# Mutational analysis of a minibinder against SlyX

The target is the SlyX protein from Gammaproteobacteria.

Target sequence: MSEERFQDLEMKVSFLDDAVNSLNQTVTYQQLQIEELKKQLRHSHKQLIQLKDSTKIQDEHEPPPHY

Starting binder sequence: MSSSSSSAIKRKLEAELKKLQNIAETNEEIIEYLKDLLDIVVDDDDDDDDDDDDDDDDVDDVGDQISKELAQPEETRPKIDAVLELPGELLAEA

All structures and outcomes described here are model predictions, and none has been measured experimentally.

## 1. S6->A, K79->E, E93->V

With S6->A, K79->E and E93->V, predicted affinity decreases sharply from that of the starting binder, which remains the working design. The original residues only graze the target: S6 at F6, K79 at L23, and E93 at R5 and L9. The variant cannot be placed reliably, and such marginal contacts do not explain the loss.

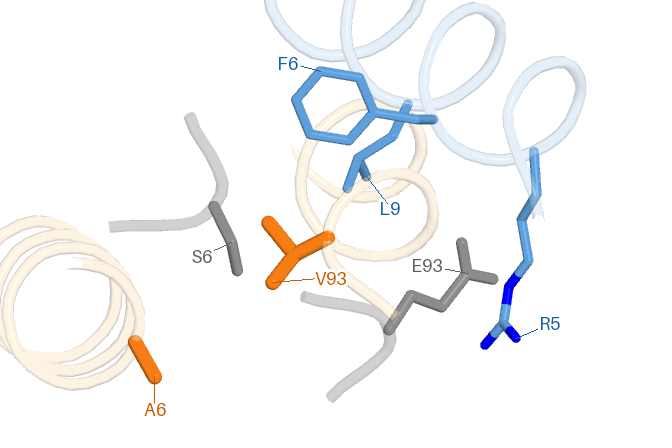
E93->V and S6->A near target R5, F6 and L9, with old side chains gray, new ones orange and target residues blue. In every panel, a dashed line is a polar contact in that particular model; the text follows the consensus of the predictions, so the two can differ.

## 2. E16->D, V62->T, I80->V

E16->D, V62->T and I80->V make the binder far less likely to bind, by the model. In the working design, E16 lies against target L16, D17 and V20, while V62 and I80 meet target L41 and L23, respectively. Shorter or more polar side chains may cover these hydrophobic residues poorly, but no dependable pose is available to check this.

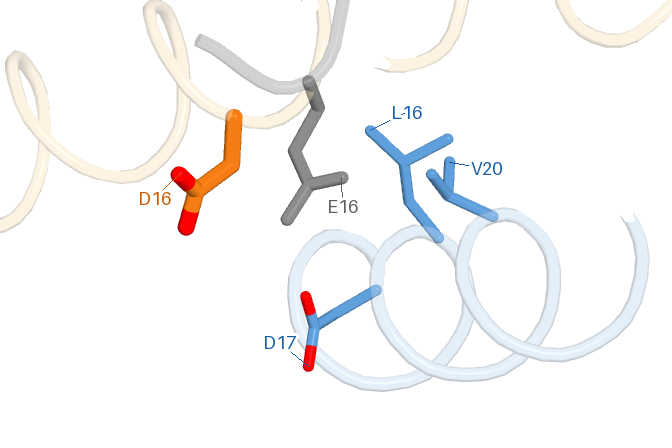
E16->D beside target L16, D17 and V20.

## 3. E16->K, N27->P, Q72->H, E93->D

Combining E16->K, N27->P, Q72->H and E93->D greatly decreases predicted affinity, and the binding geometry becomes uncertain. Lysine could in principle relieve repulsion between binder E16 and target D17. However, proline at binder position 27, near target V27 and Q30, probably distorts the first helix. The individual effects cannot be separated.

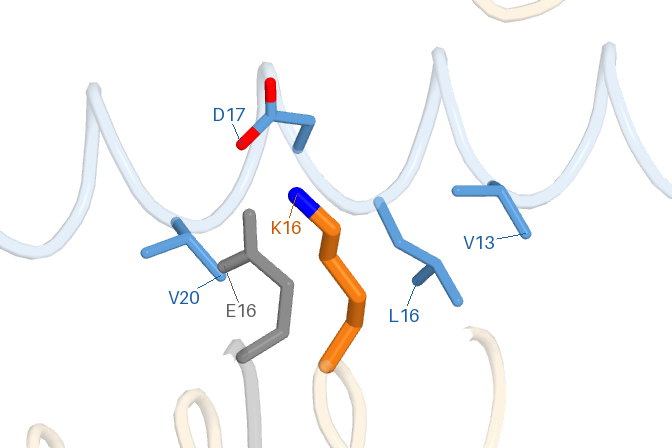
E16->K with target V13, L16, D17 and V20.

## 4. S6->F, Q65->V, I66->W, Q72->S

The variant carrying S6->F, Q65->V, I66->W and Q72->S is less likely to bind, by the model. Beforehand, binder Q65 and Q72 rest on target L37 and Q30, while binder S6 and I66 skim target F6 and L37. The new aromatic rings may crowd these edges, although the model offers no trustworthy arrangement to inspect.

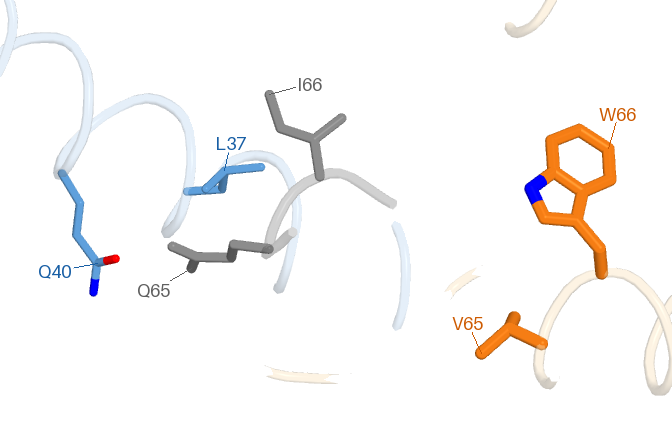
Q65->V and I66->W near target L37 and Q40.

## 5. L86->R

Predicted affinity increases with L86->R alone, and the mutation enters the working design. The leucine, in the binder's second helix, sits against target L16, whereas arginine only brushes target K12 and L16. A long, charged side chain may suit this edge position, but the contacts do not account for the gain.

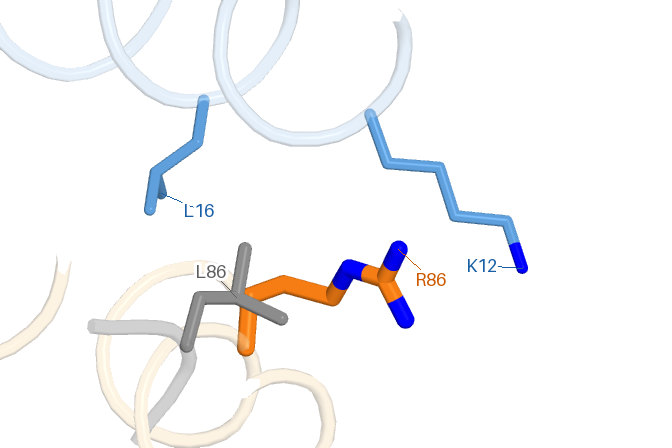
L86->R beside target K12 and L16.

## 6. S5->R

S5->R makes binding more likely, by the model, and is retained. Like serine, arginine contacts target F6, but it also forms salt bridges with target E3 and E10. Binder S2 and S6 now settle against target F6, and binder I9 reaches target E10. Matching this acidic patch plausibly anchors the start of the first helix.

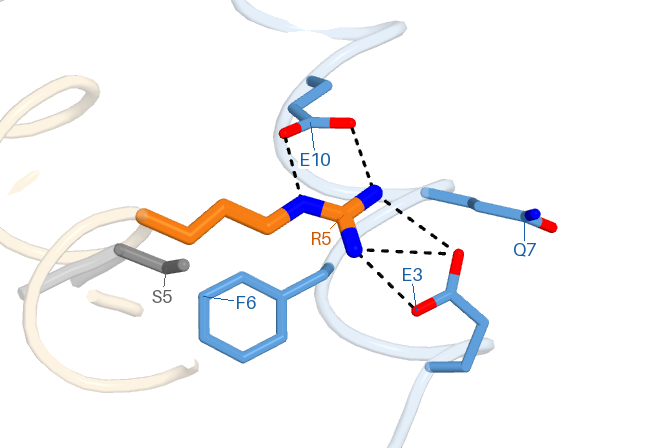
S5->R with target E3, F6, Q7 and E10.

## 7. Y33->R, P87->Y, L90->F, A94->G

A large decrease in predicted affinity follows Y33->R, P87->Y, L90->F and A94->G. The binder adopts a different pose, in which position 33 loses target I34 and K38, and position 90 loses target L9, K12 and V13. Position 87 moves from target L16 to D17 and V20. The larger rings near the binder's C-terminus may not fit the original arrangement.

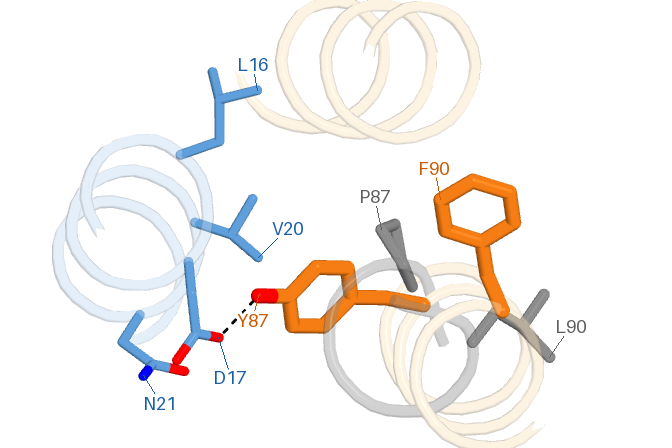
P87->Y and L90->F with target L16, D17, V20 and N21.

## 8. S6->R, E69->L, P73->V

Together, S6->R, E69->L and P73->V increase predicted affinity, and all three are carried forward. Binder positions 6 and 73 keep their contacts with target F6 and Q30, while L69 spans target Q30 as well as Q33. Elsewhere, binder E93 gains a backbone hydrogen bond to target R5 and L90 reaches target L16, but binder I30 and Q72 leave target Q30. Removing a proline may steady the second helix, though no mutation is tested alone.

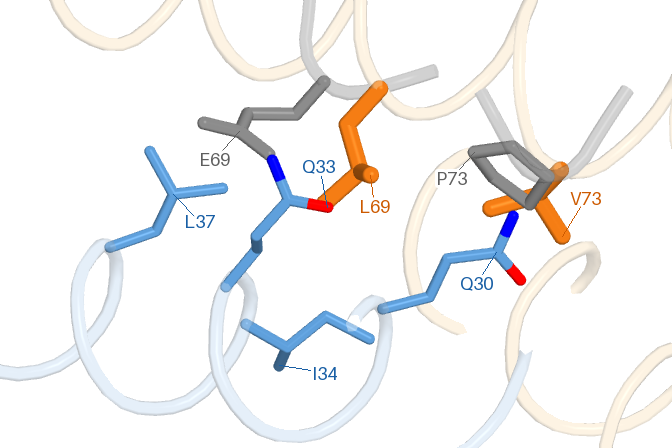
E69->L and P73->V near target Q30, Q33, I34 and L37.

## 9. R5->T, I9->F, K12->D, E16->F

By the model, R5->T, I9->F, K12->D and E16->F leave the binder much less likely to bind. No reliable complex emerges. The mutations remove the binder's salt-bridge partners for target E3, E10 and D17, and put an aspartate where lysine faced D17. Lost charge pairing is a likely contributor, possibly compounded by the two bulky rings.

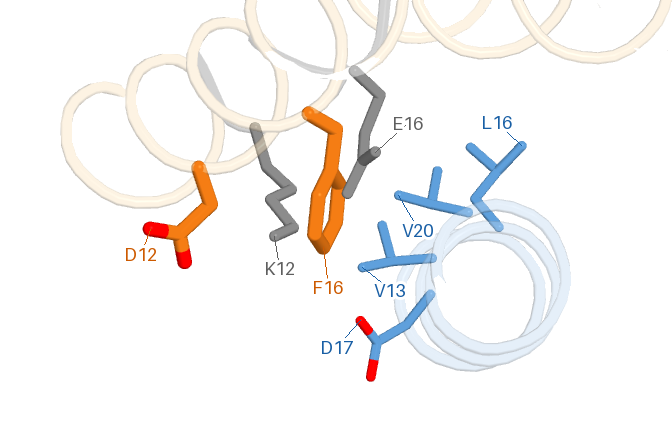
E16->F and K12->D with target V13, L16, D17 and V20.

## 10. Y33->F, I40->V, L69->A

Predicted affinity is essentially unchanged by Y33->F, I40->V and L69->A, so the working design stands. Binder F33 covers target I34 and K38 as tyrosine does, suggesting that the hydroxyl is dispensable. Binder V40 and A69 make no stable contact, but binder I30 regains target Q30, which may offset the loss of the leucine.

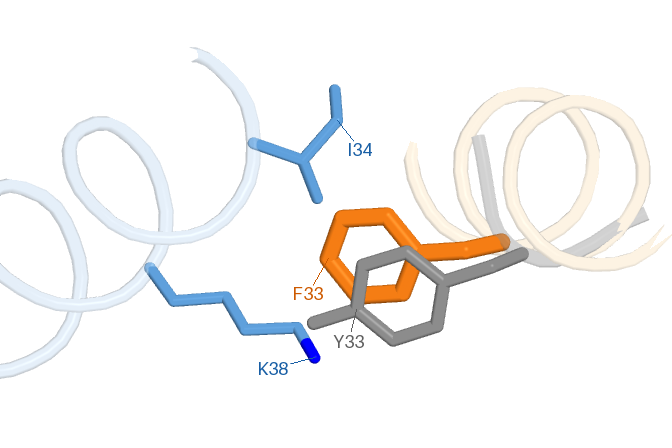
Y33->F beside target I34 and K38.

## 11. S2->N, D44->I, D48->A, V62->I

With S2->N, D44->I, D48->A and V62->I, the binder is more likely to bind, by the model, and becomes the working design. Binder I44 meets target H45, where aspartate had no lasting contact, and I62 reaches target Q40 in addition to L41. Binder N2 stays on target F6, A48 remains unengaged in a loop, and I23 loses target V27. The added hydrophobic packing is a plausible, though unisolated, source of the gain.

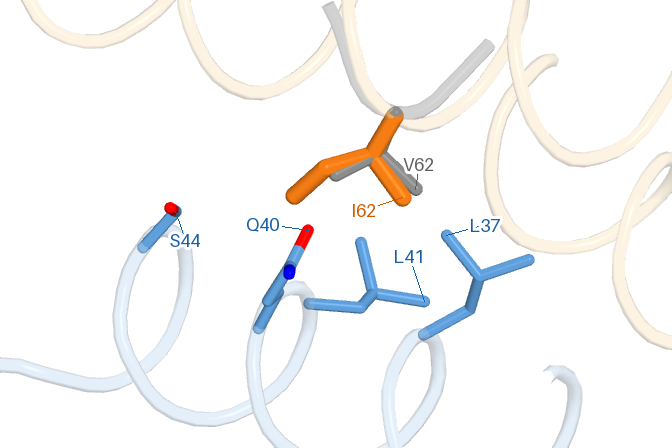
V62->I with target L37, Q40, L41 and S44.

## 12. D52->Y

D52->Y leaves predicted affinity about the same and is not kept. Neither side chain engages the target consistently from this binder loop, which fits the neutral result.

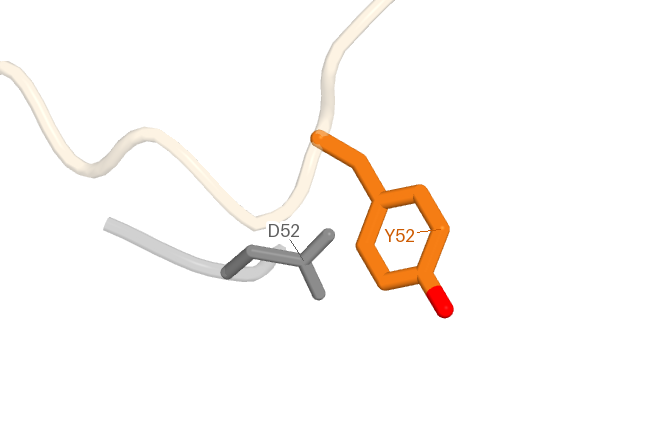
D52->Y, with no target residue close enough to be drawn.

## 13. K19->Q, I30->S, V41->A

The model finds the K19->Q, I30->S and V41->A variant about as likely to bind as the working design, which is unchanged. Binder Q19 still meets target V20, but S30 largely withdraws from target Q31 and I34, and A41 from target L41. New contacts may compensate, including binder I40 on target L41 and a salt bridge from binder D47 to target K52.

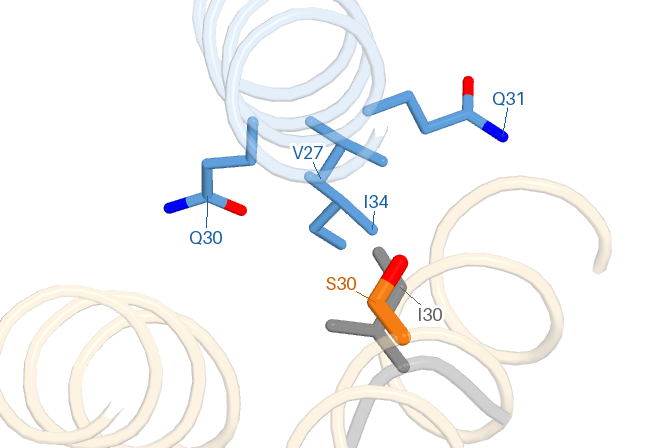
I30->S near target V27, Q30, Q31 and I34.

## 14. D55->V

Predicted affinity holds steady with D55->V, and the mutation is not adopted. Unlike aspartate, valine at this second-helix position lies against target L48 and L51. Extending hydrophobic contact this far along the target apparently adds little.

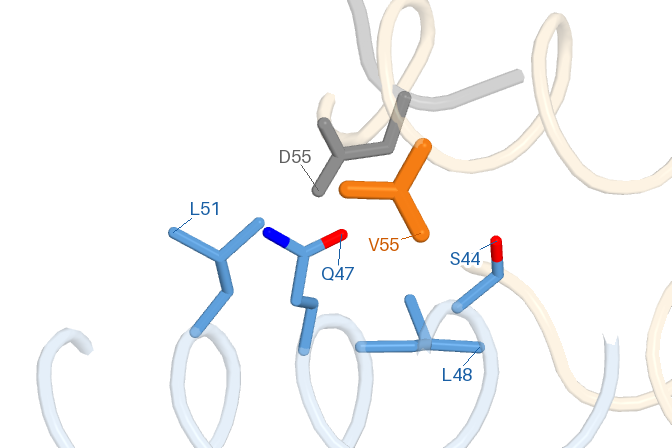
D55->V with target S44, Q47, L48 and L51.

## 15. S3->N, Q65->S, E93->Q

S3->N, Q65->S and E93->Q produce no clear change in predicted affinity and are not retained. Binder position 3 stays off the target, and S65 scarcely reaches target L37. Binder Q93 trades a salt bridge with target K12 for a hydrogen bond while removing a like charge near target D8, effects that may cancel.

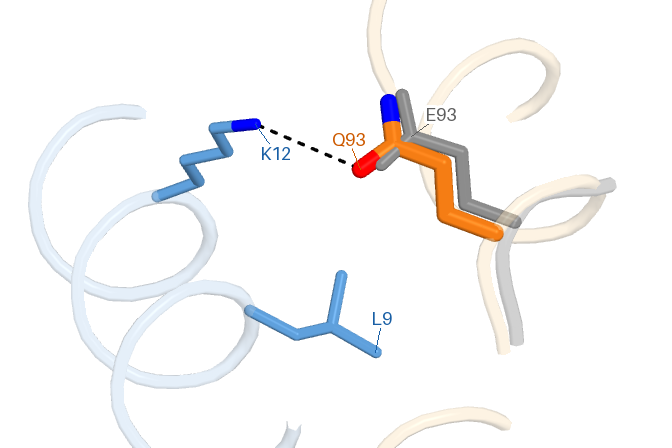
E93->Q beside target L9 and K12.

## 16. Y33->V, I44->L, D55->S

After Y33->V, I44->L and D55->S, binding is about equally likely, by the model, and the working design stays. Binder V33 only grazes target I34 and K38, suggesting that a ring is not essential here. Binder L44 preserves the contact with target H45, S55 remains unengaged, and I23 recovers target V27.

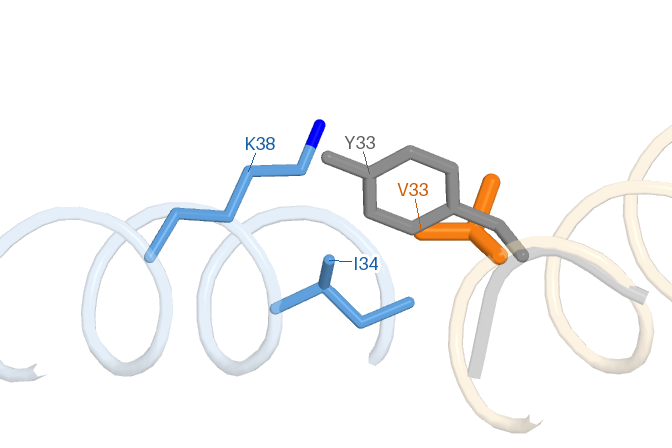
Y33->V near target I34 and K38.

## 17. E16->T, L20->M, I62->F

Predicted affinity decreases steeply with E16->T, L20->M and I62->F. Locally the contacts look reasonable: binder T16 hydrogen-bonds to target D17, M20 keeps target V20, and F62 adds target L37 and S44. However, the salt bridge to target D17 passes from binder K12 to K19, and binder I44 and V83 lose target H45 and A19. The larger side chains may shift the helices enough to disturb distant packing.

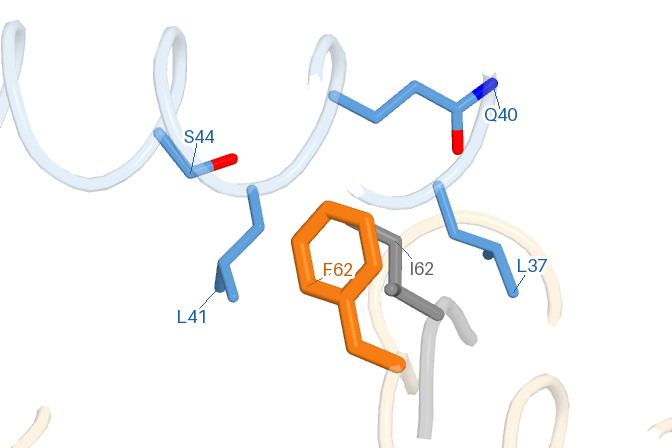
I62->F with target L37, Q40, L41 and S44.

## 18. R5->L, I9->W, D55->Y, D58->I

R5->L, I9->W, D55->Y and D58->I make binding far less likely, by the model. Binder L5 retains target F6 but cannot form salt bridges with target E3 and E10. Binder W9, Y55 and I58 add packing on target V13, L48 and S44, respectively, while binder N2, E16 and I62 lose target F6, V20 and Q40. The added hydrophobic surface apparently fails to make up for the lost interactions.

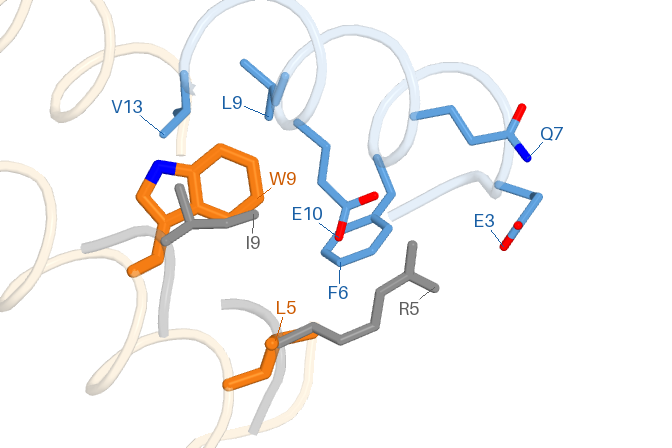
I9->W and R5->L with target E3, F6, Q7, L9, E10 and V13.

## Final design and target preferences

The best design is variant 11, which carries S2->N, S5->R, S6->R, D44->I, D48->A, V62->I, E69->L, P73->V and L86->R. Its predicted affinity is far higher than that of the starting binder, and its interface is modelled with confidence.

Final sequence: MNSSRRSAIKRKLEAELKKLQNIAETNEEIIEYLKDLLDIVVDIDDDADDDDDDDDDDVDDIGDQISKLLAQVEETRPKIDAVLERPGELLAEA

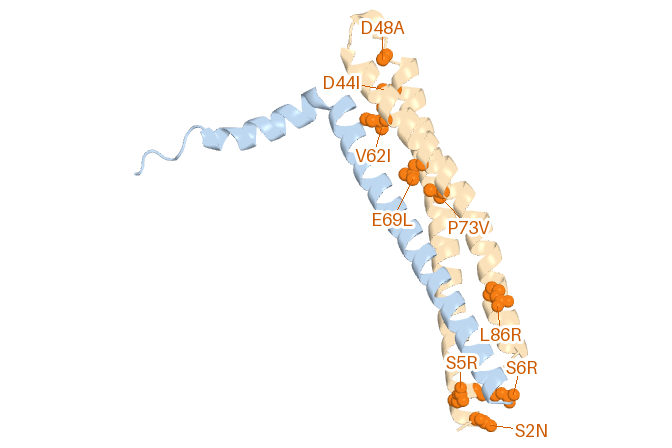
The final complex, with the target pale blue, the binder pale orange and side chains that differ from the start as orange spheres.

The predictions favor two binder helices that follow the target's hydrophobic stripe from F6 to L41. Binder I9, L13, L20, I23, L34 and L37 line it from one helix, and I62, I80, V83, P87 and L90 from the other, while T76 hydrogen-bonds to target Q30. Positive charge suits the target's acidic residues, most clearly binder R5 opposite E3 and E10, and probably binder K12 opposite D17. Arginine is also favored at binder position 86, for unclear reasons. Medium-sized aliphatic residues at binder positions 44, 62, 69 and 73 accompany predicted gains, whereas positions 30, 33, 52, 55 and even 69 can tolerate substitution.

The predictions disfavor variants that remove binder R5, replace E16, put proline within the first helix, or place aromatic rings at positions 9, 62, 87 or 90, although each of these was tested only alongside other mutations. Overall, they favor matched charges and side chains that fit the existing pose over extra hydrophobic contact alone.